Antibody Fv variants against a Tolumonas anti-anti-sigma factor family protein

The target is an anti-anti-sigma factor family protein from Tolumonas.

Target sequence: MKLTGNLDAVQVTQLWPGREELFRQNELDVSSVNKIDSAGVAFLVKWAQACQATNQRLLVQGASPELVQLISLYGVSALFDLASSQ

Starting Fv, with heavy (HC) and light (LC) chains each numbered sequentially: VH: QVQLVQSGAEVKKPGSSVKVSCKASGGTINNYGVHWVRQAPGQGLEYLGYISPPLDYTNYNEKFKGRVTITADKSTSTAYMELSSLRSEDTAVYYCARFGGGDDPDVFAYWGQGTMVTVSS VL: DVVMTQSPLSLPVTLGQPASISCRSSQSLQQSNGDNMLYWFQQRPGQSPRRLIYKASNRSSGVPDRFSGSGSGTDFTLKISRVEAEDVGVYYCMQGYQLPLTFGQGTKLEIK

A model of the two together, with the target as the first chain:
């Protein structure tokens, strides 16, 4: 699954109704995400929790150094498998 | 420089509850994860859980099965840990720790001084 | 839960000599980006723990360069190149890879 644009409150609201189908995937590409706010991180936390419920870890591919730092700052690094841009 | 100042020592009876505070001085907790750890006398460190105030998100070690509640008050830059249904095994020093920023990044960069909680009948 | 195993549990050392503490995890602590989510703490007698090392090999601010961390995956080492009297205390490793966060049993460093 690939996300683009800004992962913010606006995009989270648009994605939320379809989240059950989306959250069945355990791999997420964020390499084309320009900005992310706390609503975006909260959305990723929900996704990671859904993956954990099926004994899977959410792989976040293409995570910028800024996104990795934000996830760490908010104290939720242990929920994700982070892979940097290749 | 950030200092985490915890509330004073407490003596409690079995079956009661304790609420320990952790206040940031020279900084804030409002944008950072705050973790709670305990250490029984002569023993190692045990993780209780944490709160992410920016995300309004908590996670608790399942070992405590709903006995632990962690909250934060952003207006006072204070985190709280409440442990209910106390048992003698809960006798320990309780620590808060905050995620670091700047020159000291990552988890457990700053620790509170500890709060001794003694549970006795 | 990820089990963290330290060795030795007791480490008597002569002043000025090196010391080495091993930490092993029951599963890999390495993220796909290469980060090893392994942390080292020192607890001096009567004090709160103090972080020495974050992400396996990075010294925290104010930690002397005689302390170094190394390792990856499941095997990690804390080294003190020349033990000083102030190094007395208990050393803990911790994994930050998966919740709940878990600690090793501790290694008590003493001057003999």
């Amino acid at each position: 699954m690939k996300l683009t644009g800004n992962l913010d409150a606006v995009q989270v609201t648009q994605l939320w109704p379809g989240r059950e189908e989306l959250f069945r995937q355990n791999e997420l590409d964020v390499s084309s995400v320009n900005k992310i706010d706390s609503a975006g991180v909260a959305f990723l936390v929900k996704w990671a929790q859904a993956c954990q419920a099926t004994n899977q870890r959410l792989l976040v591919q293409g995570a910028s150094p800024e996104l990795v730092q934000l996830i760490s700052l908010y104290g939720v690094s242990a929920l994700f498998d982070l892979a940097s841009s290749q | 420089q950030v200092q985490l100042v915890q509330s004073g020592a407490e003596v409690k009876k079995p079956g009661s509850s304790v609420k320990v505070s952790c206040k940031a001085s020279g900084g804030t907790i409002n944008n950072y994860g705050v973790h709670w750890v305990r250490q029984a006398p002569g023993q190692g460190l045990e993780y209780l859980g944490y709160i992410s105030p920016p995300l309004d998100y908590t996670n608790y070690n399942e070992k405590f099965k709903g006995r632990v509640t962690i909250t934060a008050d952003k207006s006072t830059s204070t985190a709280y840990m409440e442990l209910s249904s106390l048992r003698s095994e809960d006798t320990a020093v309780y620590y808060c720790a905050r995620f670091g920023g700047g020159d000291d990044p990552d988890v457990f960069a700053y620790w509170g001084q500890g709060t001794m909680v003694t549970v006795s009948s | 839960d990820v089990v963290m195993t330290q060795s030795p549990l007791s480490l008597p050392v002569t002043l000025g000599q090196p010391a080495s503490i091993s930490c092993r995890s029951s599963q890999s602590l390495q993220q796909s980006n290469g980060d090893n989510m392994l942390y080292w703490f020192q607890q001096r007698p009567g004090q709160s723990p103090r972080r020495l090392i974050y992400k396996a090999s990075n010294r925290s601010s104010g930690v002397p360069d005689r302390f170094s961390g190394s390792g990856s995956g499941t095997d990690f080492t804390l080294k003190i190149s020349r033990v000083e009297a102030e190094d007395v205390g208990v050393y803990y490793c911790m994994q930050g890879y998966q919740l709940p966060l878990t600690f090793g049993q501790g290694t008590k460093l003493e001057i003999k």

All structures and outcomes here come from computational prediction, and none has been measured in an experiment.

The first variant, HC Gly33→Gln in CDR-H1, is predicted to bind far worse than the starting design. The glycine makes a backbone-to-backbone hydrogen bond with target Leu73, and with glutamine the Fv can no longer be placed reliably on the target. Main chains this close probably leave little room for a side chain.

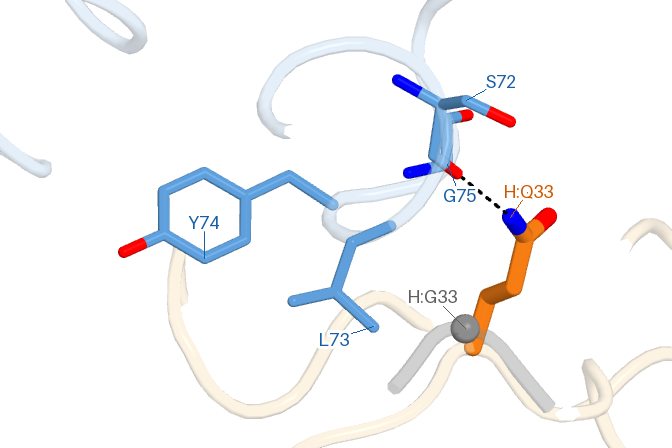
HC Gly33→Gln beside target Ser72, Leu73, Tyr74 and Gly75, with the old residue in gray, the new one in orange and the target in blue. Here and below, any dashes link polar atoms that lie close in one sampled model; some don't hold up in repeat predictions, and the text doesn't count them.

HC Pro54→Thr + LC Leu101→Gly, in CDR-H2 and CDR-L3, scores below the start, which remains the working design. Threonine still rests against target Tyr74 as proline did, but LC residue 101 gives up its glancing contact with target Ala78, and HC Phe99 comes away from target Leu73. Both swaps could loosen their loops, and their effects cannot be separated.

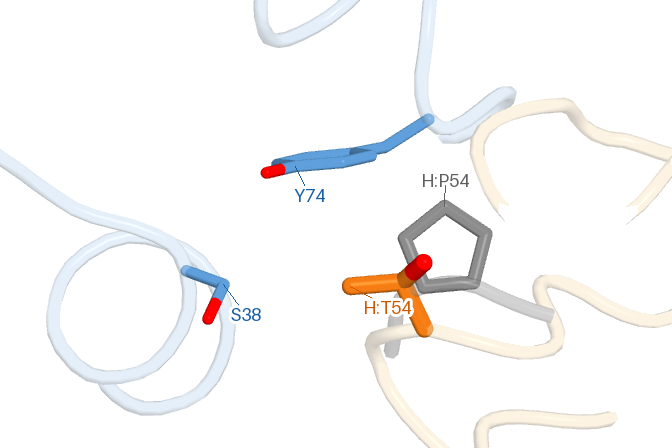
HC Pro54→Thr with target Ser38 and Tyr74.

LC Leu101→Trp is predicted to destabilize the complex severely. The leucine only grazes target Ala78, yet tryptophan leaves no dependable binding arrangement. This part of CDR-L3 usually lies against the heavy chain, so the large ring may disturb the shape of the binding site itself.

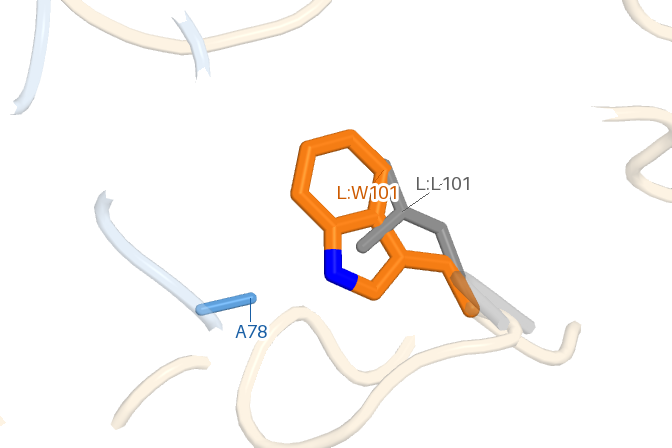
LC Leu101→Trp near target Ala78.

With HC Ser52→Tyr in CDR-H2, the variant scores far below the working design. The serine hydrogen-bonds to the backbone of target Tyr74, whereas the tyrosine variant's placement is too uncertain to read. Tyrosine also has a hydroxyl, but carries it much farther out, on a ring that probably cannot fit here.

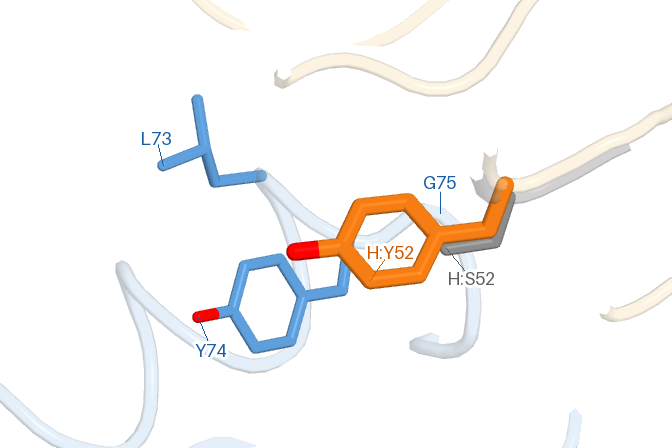
HC Ser52→Tyr laid onto the earlier design's pose, with target Leu73, Tyr74 and Gly75.

HC Leu55→Phe, in the same loop, is predicted to bind much worse. Leucine nestles into a mostly nonpolar patch formed by target Ser38, Val41, Ala42, Tyr74 and Val76. Phenylalanine is hydrophobic too, yet yields no convincing complex, which suggests that the patch is selective about size and shape.

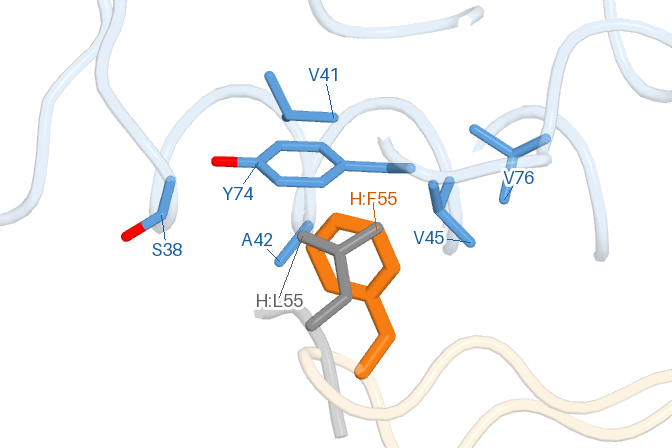
HC Leu55→Phe among target Ser38, Val41, Ala42, Val45, Tyr74 and Val76.

The CDR-L3 pair LC Tyr97→Glu + LC Leu99→Met is predicted to destabilize the complex greatly. Beforehand, the tyrosine lies against target Arg57 and hydrogen-bonds to it through its own backbone, while the leucine covers target Ala78. Afterward, no trustworthy pose emerges. A possible salt bridge to the arginine apparently does not compensate for the altered packing, though either swap could be responsible.

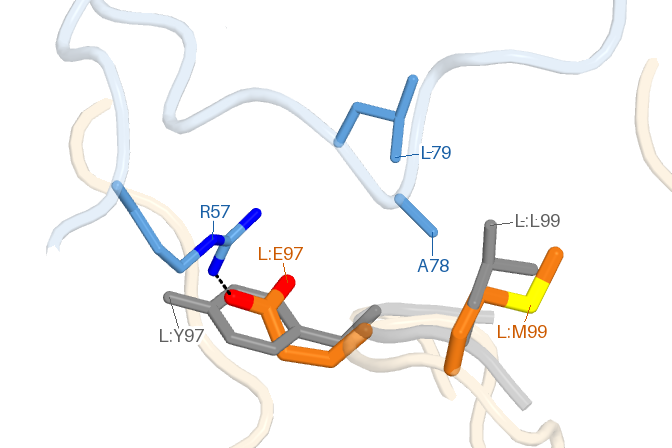
LC Tyr97→Glu + LC Leu99→Met with target Arg57, Ala78 and Leu79.

LC Asn33→Leu in CDR-L1 scores below the working design. Leucine keeps the main-chain hydrogen bond with target Leu82 and the packing against Leu82 and Ala83, and even reaches target Ser84. The contacts do not explain the decline, but they show that touching more of the target need not help.

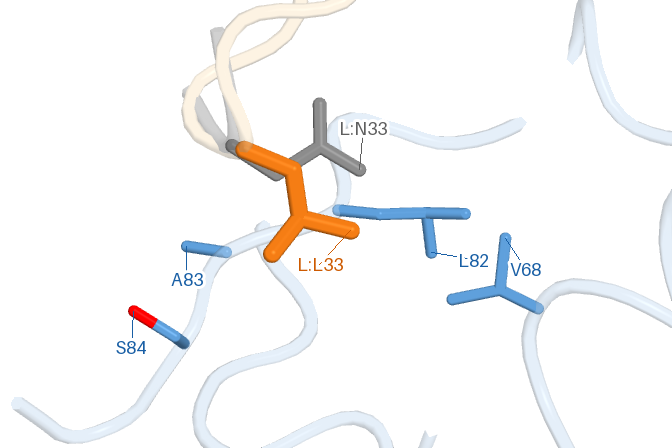
LC Asn33→Leu with target Val68, Leu82, Ala83 and Ser84.

LC Leu29→Val, also in CDR-L1, is predicted to bind better. Neither residue makes a persistent contact with the target, so the effect is presumably indirect. This position typically points inward and supports the loop, and valine may change how LC residues 31 to 33 meet the target's strand. The swap joins the working design.

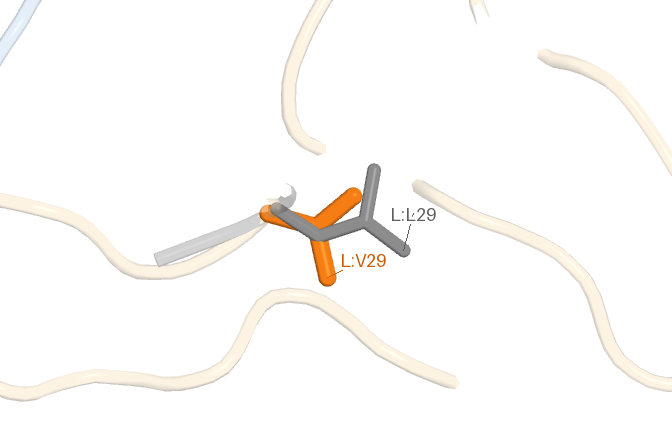
LC Leu29→Val, with no target residue close enough to draw.

HC Phe99→Glu in CDR-H3 is predicted to stabilize the complex relative to that updated design, and is also carried forward. Phenylalanine lies against target Ser72 and Leu73, while glutamate keeps Leu73 and trades Ser72 for target Gly75. No salt bridge or new hydrogen bond appears, so there is no clear case for crediting the charge. A slimmer, more flexible side chain may simply fit this stretch of the target better.

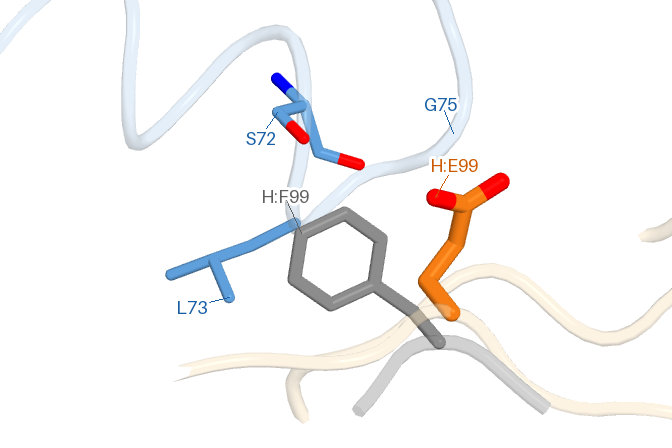
HC Phe99→Glu beside target Ser72, Leu73 and Gly75.

Back in CDR-H2, HC Tyr57→Gln scores far below the working design. The tyrosine spreads across target Val45, Val76 and Leu79, a hydrophobic surface contributed by helices, and with glutamine the complex is no longer well defined. A flexible polar amide is probably a poor substitute for a broad ring on this surface.

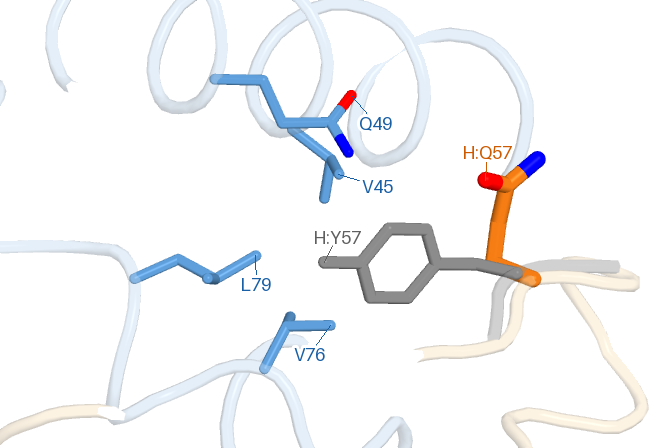
HC Tyr57→Gln overlaid on the earlier design's pose, with target Val45, Gln49, Val76 and Leu79.

HC Tyr57→Phe is predicted to bind about as well as the working design, which keeps its tyrosine. Phenylalanine preserves the contacts with target Val45, Val76 and Leu79 and adds target Gln49. Set beside the glutamine result, this suggests that the ring does the work and the hydroxyl is dispensable.

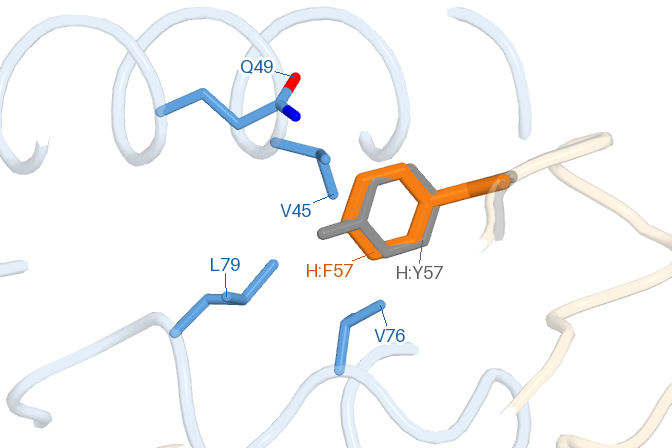
HC Tyr57→Phe with target Val45, Gln49, Val76 and Leu79.

For LC Asn33→Asp, the prediction is worse binding. Aspartate retains the backbone hydrogen bond with target Leu82 and still sits against Leu82 and Ala83, but nearby LC Gln31 loses its hydrogen bond to the backbone of target Phe80. A negative charge near target Asp81 might unsettle the loop. Since leucine also fared worse, the position seems to prefer a side chain that is both polar and neutral.

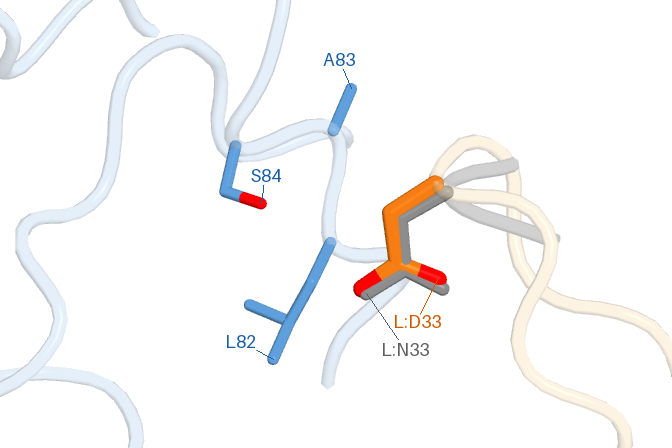
LC Asn33→Asp next to target Leu82, Ala83 and Ser84.

HC Leu55→Ile + HC Asp106→Gly scores above the working design, and both swaps are kept. Isoleucine stays on target Ser38, Ala42 and Tyr74 but lets go of Val41 and Val76, and HC Tyr57 also loses target Val76. In CDR-H3, glycine only brushes target Ser72, just as aspartate did. The thinner contacts do not account for the gain. Isoleucine's branching may suit CDR-H2, or removing the aspartate may relax CDR-H3, but neither swap is tested alone.

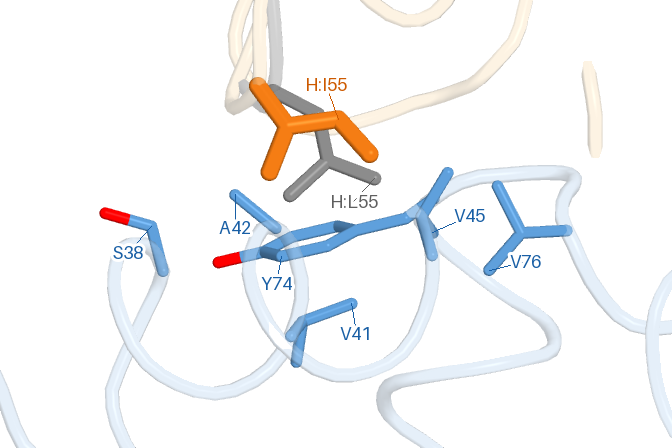
HC Leu55→Ile among target Ser38, Val41, Ala42, Val45, Tyr74 and Val76.

On that background, HC Ile55→Val is predicted to destabilize the complex, so isoleucine stays. Valine holds on to target Ala42 and Tyr74 and exchanges target Ser38 for Val41, while HC Tyr57 picks up target Gln49. Being a carbon shorter, valine may underfill the patch that phenylalanine seemed to crowd.

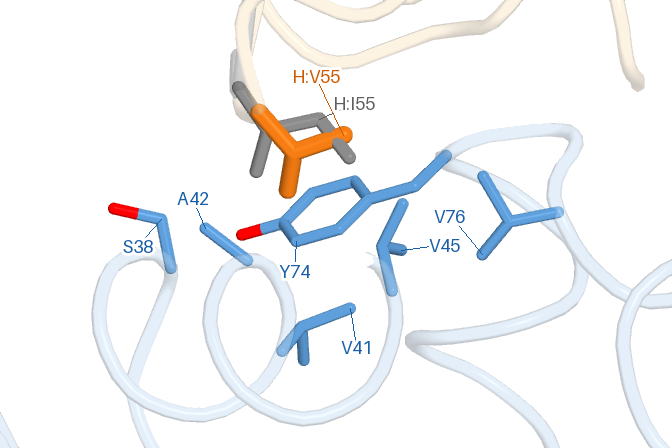
HC Ile55→Val among target Ser38, Val41, Ala42, Val45, Tyr74 and Val76.

HC Tyr57→Phe, now alongside HC Ile55 and HC Gly106, scores about level with the working design and is not adopted. The ring still covers target Val45 and Leu79 and again reaches target Gln49, and LC Leu99 gains a contact with target Leu79. Here too, the hydroxyl appears to matter little.

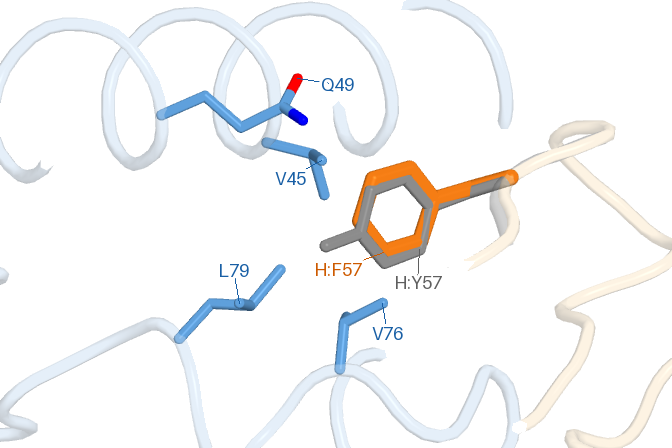
HC Tyr57→Phe beside target Val45, Gln49, Val76 and Leu79.

The best design overall carries LC Leu29→Val + HC Phe99→Glu + HC Leu55→Ile + HC Asp106→Gly. It is predicted to bind far better than the start, and its interface is modelled with confidence.

Final sequence: VH: QVQLVQSGAEVKKPGSSVKVSCKASGGTINNYGVHWVRQAPGQGLEYLGYISPPIDYTNYNEKFKGRVTITADKSTSTAYMELSSLRSEDTAVYYCAREGGGDDPGVFAYWGQGTMVTVSS VL: DVVMTQSPLSLPVTLGQPASISCRSSQSVQQSNGDNMLYWFQQRPGQSPRRLIYKASNRSSGVPDRFSGSGSGTDFTLKISRVEAEDVGVYYCMQGYQLPLTFGQGTKLEIK

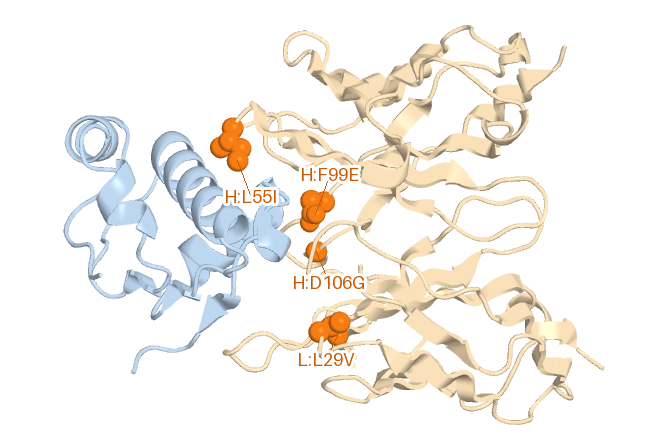
The whole final complex, with the target in pale blue, the binder in pale orange and the side chains that differ from the start as orange spheres.

The predictions favor a binder that hydrogen-bonds to this target's backbone and covers the neighboring hydrophobic surface. Along target Leu73 to Gly75, the hydrogen bonds come from HC Gly33, Tyr50 and Ser52, with HC Tyr32, Pro54 and Glu99 packing around them. Small residues are favored at HC 33 and 52, and glutamate over phenylalanine at HC 99. Against the target's helices, the preference is for a medium aliphatic side chain at HC 55, isoleucine or leucine, and an aromatic ring at HC 57, tyrosine or phenylalanine.

Along target Phe80 to Ala83, LC Gln31, Ser32 and Asn33 supply further hydrogen bonds, with asparagine favored at LC 33 and valine behind them at LC 29. LC Tyr97 and Leu99 cover target Arg57 and Ala78 and are best retained, although they were only changed together. The predictions argue against added bulk at HC 33, 52 and 55 or LC 101, against shortening HC 55 to valine, against replacing the HC 57 ring with glutamine, and against leucine or aspartate at LC 33.